Researcher: The target is a PaaI family thioesterase from Paracoccaceae: MTLATPPVTPPAPTPDMRGFGDYVGTRTIAIRPNWGLVELDLDAWHLNGIPTVHGGVLLTLLDHACGAALTHGSDKALGRAAVTLSLNASFVRGVTGGKIFGIGTCVKRGRSIAFCDAQVEDETGRLIAKASGSFKMMK

The starting nanobody, numbered sequentially along its chain, is: QVQLVESGGGLVQPGRSLRLSCAASGYTFDLNRVAWYRQAPGKQRELVASIYGDDYTIYADSVKGRFTISRDNGKNTVYLQMNSLKPEDTAVYYCNVRSNDYWGQGTQVTVSS

A model of the two together, with the target as the first chain:
């Protein structure tokens, strides 16, 4: 089996939001109390050598979804409201293209530490990955 | 335990409308993904429509413009409004939550002259 050649140049981050998530291309779709929806349009440079979506890309989407779930009602921008302390993921199913969604839920919000669940689904609702994590909420 | 109950199916003529309902017990829909799937005899189950949050919706190409998914969290119920029905829409329709983990029993929709 011949491995796919990765793209020569990954897409540039968007000018208005700098960081790793912008480099990967994850985008927030909706934020509600204790809940967030994020999407990613898969491209060839998101794939590993098998090919299937790289685990690091899925972790980025899962982490972003958790962050979105913690952002509603905060005076801080997404990505500045919380810092990841732990994120434990299972990669359930491969995917090679199309759009995937990260869905985050804050399941417990303590005084300074929040706990979130997240999952990644494809456009047909099939589970791609899931995670649980803990987050330090920033003042 | 989570139970999902679909209702509103029936026999209708082409061009008519039906509204399906999915009521849940042991589960609160809230902002969680809910989807409608359908399965015709001898075919694989296919996604018809899904809703994330209160208004982010996705539709199969074959139903875009004809079907509308919605939710009423006050009644813990999700709906599928099916307009301009065609014989090809004949199937058992199921609602589903949580990455395909929970399914209802289904409701039959038959579109026939």
């Amino acid at each position: 089996m011949t491995l796919a050649t990765p793209p020569v140049t990954p897409p540039a981050p968007t000018p208005d939001m700098r960081g790793f998530g912008d480099y990967v291309g994850t985008r927030t779709i909706a934020i509600r109390p204790n809940w967030g929806l994020v999407e990613l349009d898969l491209d060839a440079w998101h794939l590993n050598g098998i090919p299937t979506v790289h685990g690091g890309v899925l972790l980025t989407l899962l982490d972003h979804a958790c962050g979105a779930a913690l952002t509603h009602g905060s005076d801080k921008a997404l990505g500045r409201a919380a810092v990841t302390l732990s994120l434990n993921a299972s990669f359930v199913r491969g995917v090679t293209g199309g759009k995937i969604f990260g869905i985050g839920t804050c399941v417990k919000r303590g005084r300074s530490i929040a706990f979130c669940d997240a999952q990644v689904e494809d456009e047909t609702g099939r589970l791609i990955a899931k995670a649980s994590g803990s987050f330090k909420m920033m003042k | 335990q989570v139970q999902l109950v679909e209702s509103g199916g029936g026999l209708v003529q082409p061009g008519r409308s039906l509204r399906l309902s999915c009521a849940a017990s042991g589960y609160t829909f809230d902002l969680n993904r809910v989807a409608w799937y359908r399965q015709a005899p001898g075919k694989q189950r296919e996604l018809v429509a899904s809703i994330y949050g209160d208004d982010y919706t996705i539709y199969a190409d074959s139903v875009k413009g004809r079907f509308t998914i919605s939710r009423d969290n006050g009644k813990n119920t999700v709906y599928l409004q099916m307009n301009s029905l065609k014989p090809e829409d004949t199937a058992v329709y199921y609602c589903n939550v949580r990455s395909n983990d929970y399914w209802g029993q289904g409701t039959q929709v038959t579109v026939s002259s």

Modeller: Every structure and binding outcome here is computed rather than measured.

Researcher: The first replacement is S99V, in the binder's CDR3. The serine hydrogen-bonds to target Q119 and rests against L127. What happens?

Modeller: It is predicted to weaken binding, and no reliable pose emerges. Valine lacks a hydroxyl, which may matter in this particular setting.

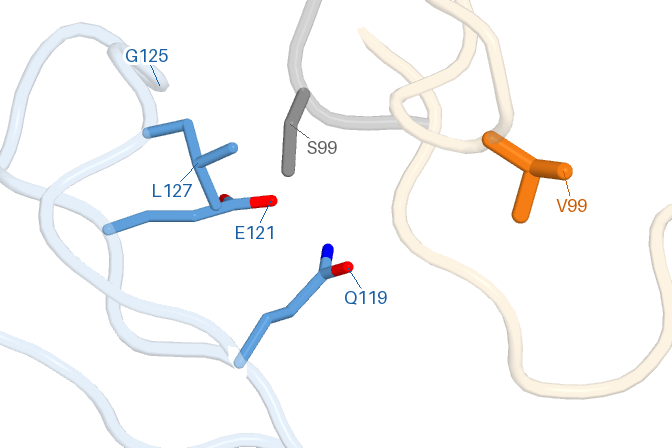
S99V near target Q119, E121 and L127, with the old side chain gray, the new one orange and target residues blue. Dashes in these pictures mark polar contacts in a single prediction; some don't hold up in repeat predictions, and the text doesn't count them.

Researcher: What about S99V together with L31N? In CDR1, L31 lies against target R32 and W35, and its backbone hydrogen-bonds to W35.

Modeller: The pair scores below the parent, the best design so far, which is still the starting one. Its placement is uncertain, so contacts offer no explanation.

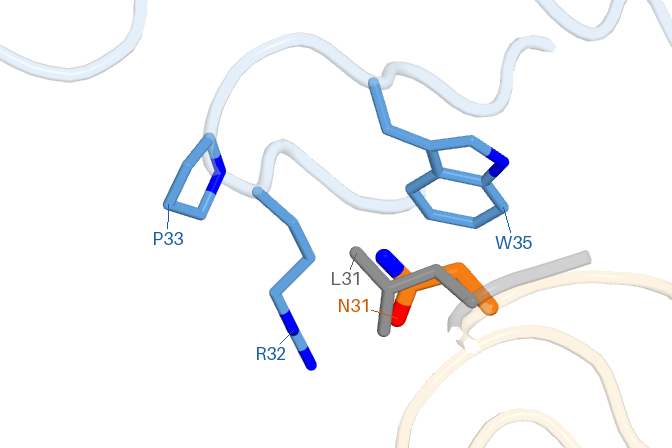
L31N beside target R32, P33 and W35.

Researcher: Next is L31F with D55E. In CDR2, D55 forms a salt bridge with target R32.

Modeller: Predicted affinity is about the same, and the parent stays. F31 covers R32, P33 and W35 without the backbone bond, while E55 only grazes R32. Extra packing may offset the lost polar contacts.

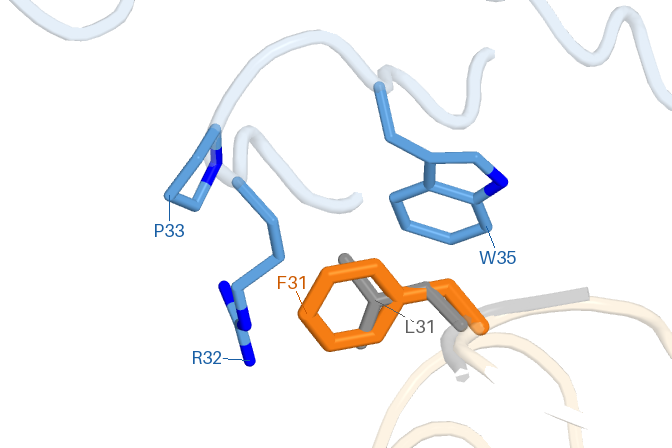
L31F with target R32, P33 and W35.

Researcher: And L31N alone, replacing that leucine against target R32 and W35?

Modeller: It is predicted to be harmless, with no gain to keep. N31 still touches W35, and binder D54 adds packing against R32. Position 31 apparently does not need a hydrophobic side chain.

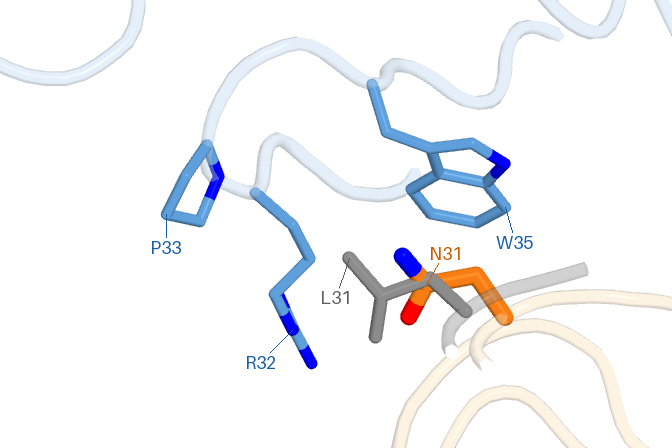
L31N next to target R32, P33 and W35.

Researcher: Suppose L31V comes with D54Y. Like D55, binder D54 makes a salt bridge to target R32.

Modeller: That scores far below the parent, without a dependable pose. The bulky tyrosine or the branched valine might fit poorly near R32, but their effects cannot be separated.

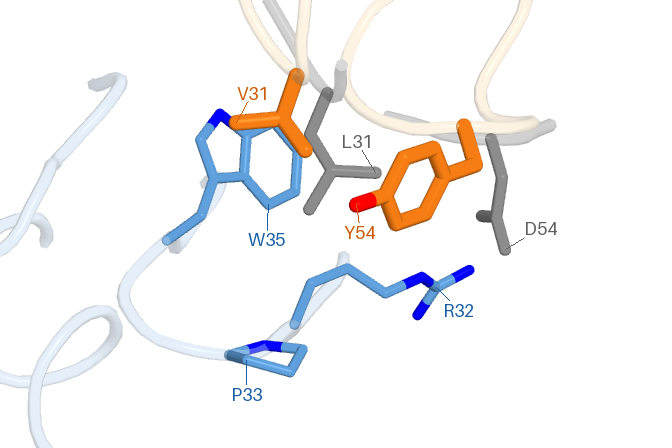
L31V and D54Y near target R32, P33 and W35.

Researcher: What if that salt-bridging aspartate takes the replacement D54N, alongside N100Q? In CDR3, N100 has no consistent target contact.

Modeller: This is predicted to strengthen binding and becomes the parent. N54 only brushes R32, but Q100 hydrogen-bonds to the backbone of target T124, and S99 now packs against E121. Glutamine's extra carbon plausibly brings its amide within reach of that loop, though either replacement could contribute.

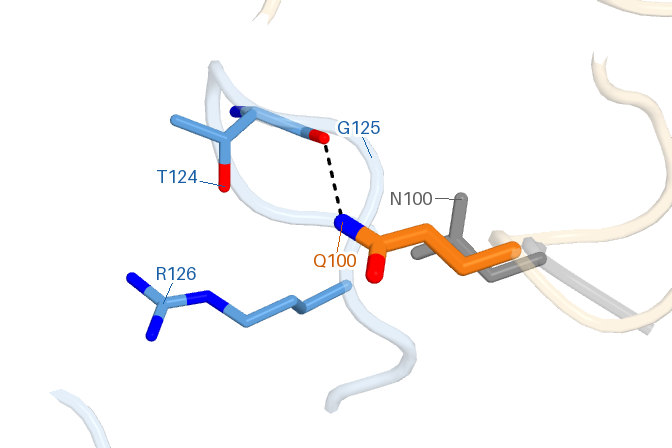
N100Q by target T124, G125 and R126.

Researcher: Then comes G53F with S99N. Binder G53 just skims target W35, while S99 now hydrogen-bonds to Q119 and E121 and packs against E121 and L127.

Modeller: Predicted affinity is much lower, and the complex has no convincing arrangement. A ring in place of glycine could crowd W35 or strain CDR2, although N99 may share the blame.

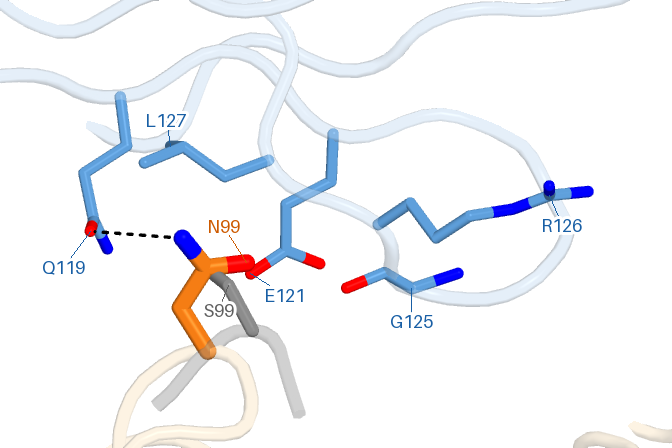
S99N among target Q119, E121 and L127.

Researcher: How does N54P with S99A fare? N54 hardly touches target R32, and S99 has those two hydrogen bonds.

Modeller: It is predicted to diminish binding. P54 packs against R32, but A99 makes only faint contact with G125 and L127, and Q100 loses its bond to T124. Alanine may offer too little to hold CDR3 in place, and proline may also constrain CDR2.

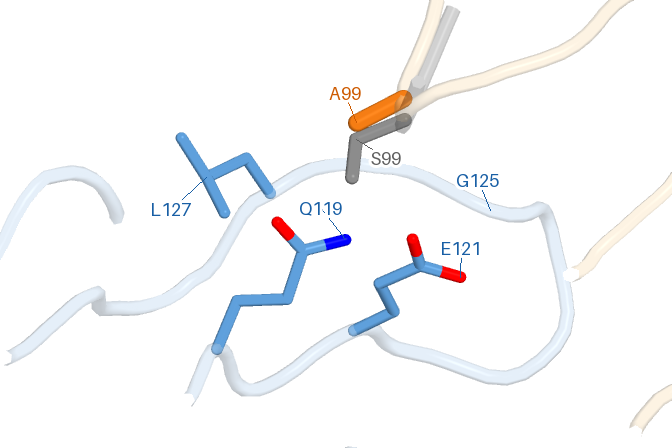
S99A with target Q119, E121, G125 and L127.

Researcher: Consider Y52F, N54D and I58L, all in CDR2. Y52 lies on target W35, L37 and I103 and hydrogen-bonds to E121. N54 brushes R32, and I58 rests on F101.

Modeller: The design scores below the parent. F52 and L58 keep their packing partners, D54 restores the salt bridge, and binder R33 adds packing against E121. But the bond from position 52 to E121 disappears, as do Y56's contact with F101 and Q100's bond to T124. The missing hydroxyl is a plausible cause, though not an isolated one.

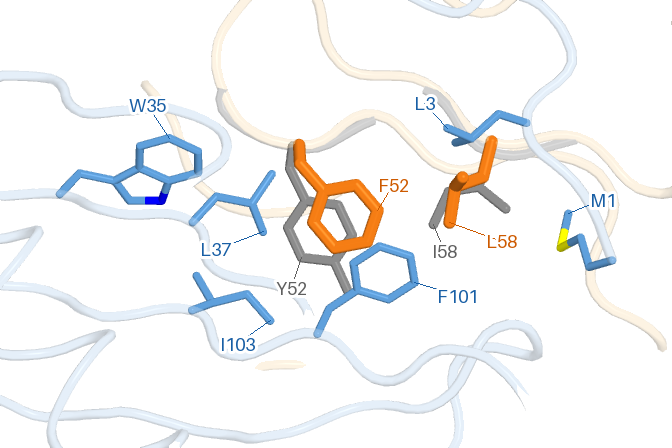
Y52F and I58L with target W35, L37, F101 and I103.

Researcher: What about L31N paired with N32D in CDR1? L31 still packs against target R32 and W35, and binder N32 has no lasting contact.

Modeller: Together they are predicted to be helpful, and both carry forward. N31 touches W35, while D32 makes no steady contact. Binder D55 picks up target A30 and I58 picks up E123, but Y56 loses a hydrogen bond to E39. L31N alone was neutral in the starting design, so D32 may act indirectly, but the contacts do not settle it.

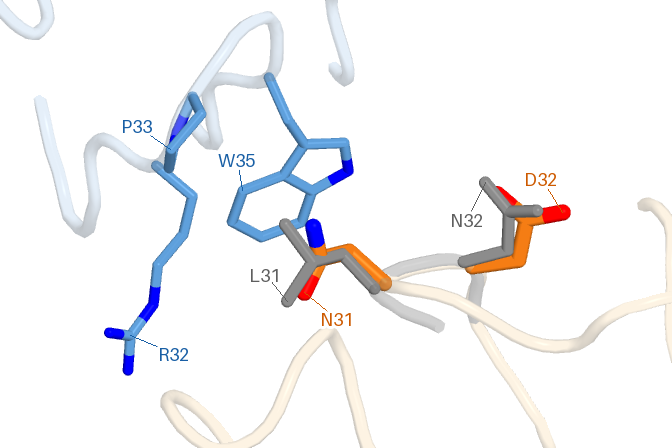
L31N and N32D near target R32, P33 and W35.

Researcher: Now take Y52I, Y56D and I58L. Y52 has its packing and its bond to target E121, Y56 covers I29, L37 and F101, and I58 meets F101 and E123.

Modeller: They are predicted to weaken binding greatly, leaving no trustworthy pose. Removing both rings probably strips the cover from a hydrophobic patch on the target's strands, and aspartate would bring a negative charge near E39.

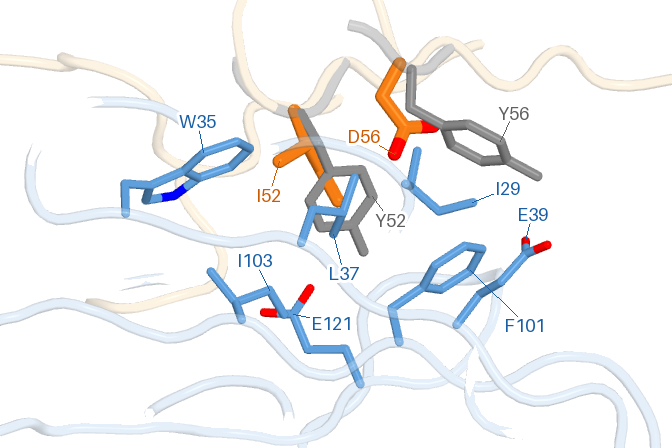
Y52I and Y56D by target I29, W35, L37, E39, F101 and I103.

Researcher: And R33K, Y52F and D55S? In CDR1, R33 forms a salt bridge with target E121, bonds to the T124 backbone and touches G125. Y52 also bonds to E121, while D55 touches A30 and pairs with target R32.

Modeller: This scores far below the parent, and its docking is unresolved. Both partners of E121 change at once: phenylalanine has no hydroxyl, and lysine keeps the charge but lacks arginine's broad hydrogen-bonding group. That may undo an anchor, though losing D55's charge could also matter.

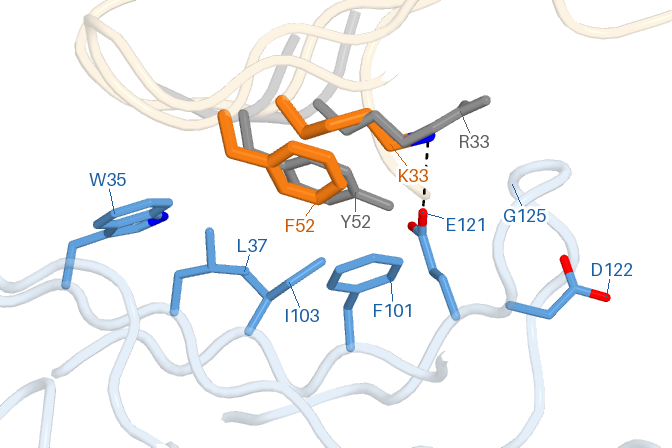
Y52F and R33K around target W35, I103, E121 and G125.

Researcher: What does S99V do in the current parent, where the serine hydrogen-bonds to target Q119 and E121?

Modeller: Here it is predicted to boost binding, and it joins the parent. V99 packs against Q119, E121 and L127 and bonds to Q119 through its own backbone, so it needs no hydroxyl. N31 gains a backbone bond to W35. Framework Y37 shifts its bond from target T124 to G125, while binder R33 lets go of both residues. The same replacement scored below the starting design, so the intervening changes presumably let valine settle differently.

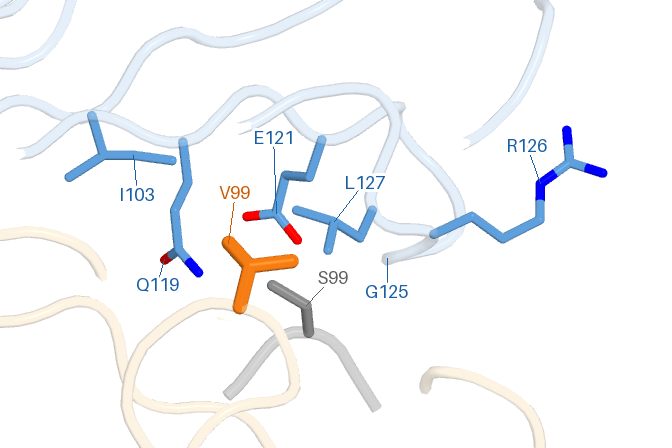
S99V amid target I103, Q119, E121 and L127.

Researcher: Next are N31W, G53Y and Y56Q. N31 touches target R32 and W35 and has that backbone bond, G53 skims W35, and Y56 covers I29, L37 and F101.

Modeller: Predicted affinity is far lower, with no credible pose. Two new rings may crowd W35, while glutamine gives up Y56's broad hydrophobic face. Any of the three could be responsible.

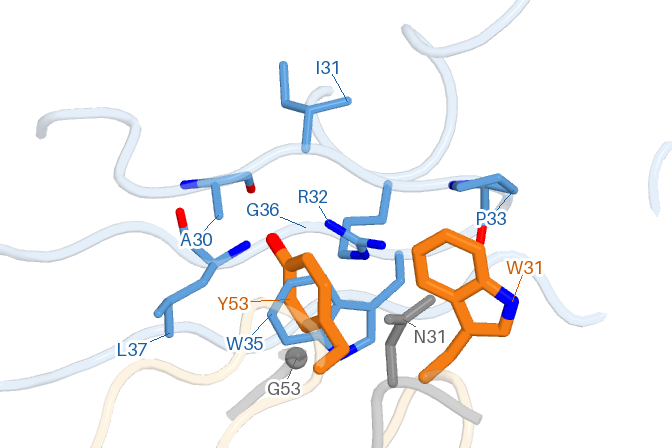
N31W and G53Y near target R32, P33, W35 and L37.

Researcher: How about D55N, I58R and Q100E? By now D55 has no steady contact, I58 rests on target F101, and Q100 bonds to the G125 backbone.

Modeller: The combination scores above the parent and is kept. R58 still packs against F101, and also touches E123 and bonds to its backbone. E100 forms a salt bridge with target R93, packs against L127 and bonds to its backbone. N55 makes no steady contact, N54 packs against R32, and framework L47 leaves G125. Both new charges sit near opposite ones, which probably helps, though no single replacement can take the credit.

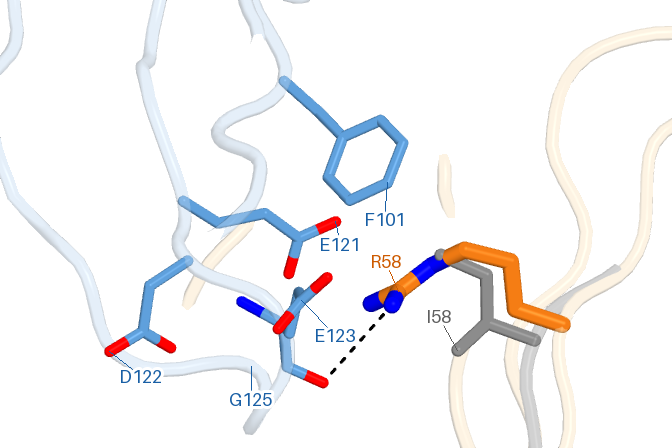
I58R beside target F101, E121, D122 and E123.

Researcher: Which design is best overall?

Modeller: That last one. It scores far above the start and has a confidently predicted interface. It carries L31N, N32D, D54N, D55N, I58R, S99V and N100E: QVQLVESGGGLVQPGRSLRLSCAASGYTFDNDRVAWYRQAPGKQRELVASIYGNNYTRYADSVKGRFTISRDNGKNTVYLQMNSLKPEDTAVYYCNVRVEDYWGQGTQVTVSS

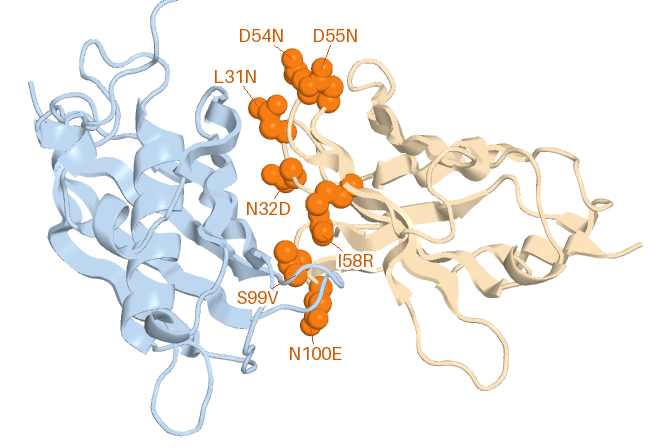
The final complex, with the target pale blue, the binder pale orange and side chains that differ from the start as orange spheres.

Researcher: So what does this target want from a binder?

Modeller: The predictions favor aromatic cover for its hydrophobic strands, with binder Y52 on W35, L37 and I103, and Y56 on I29 and L37. They also favor keeping Y52's hydroxyl and binder R33's charge on target E121.

Around that core, they favor a long, positive side chain at 58 reaching F101 and E123, an acidic one at 100 facing R93, and valine at 99 against Q119 and L127, provided the accompanying replacements are present. Hydrogen bonds to the target's backbone, from Y37, R58 and E100, line the stretch from E123 to L127. Position 31 tolerates several side chains beside W35, and salt bridges to target R32 appear dispensable.

The predictions disfavor designs that replace either CDR2 tyrosine, put a ring at 53 or 54, or shrink 99 to alanine, although each of those changes comes only in combination with others.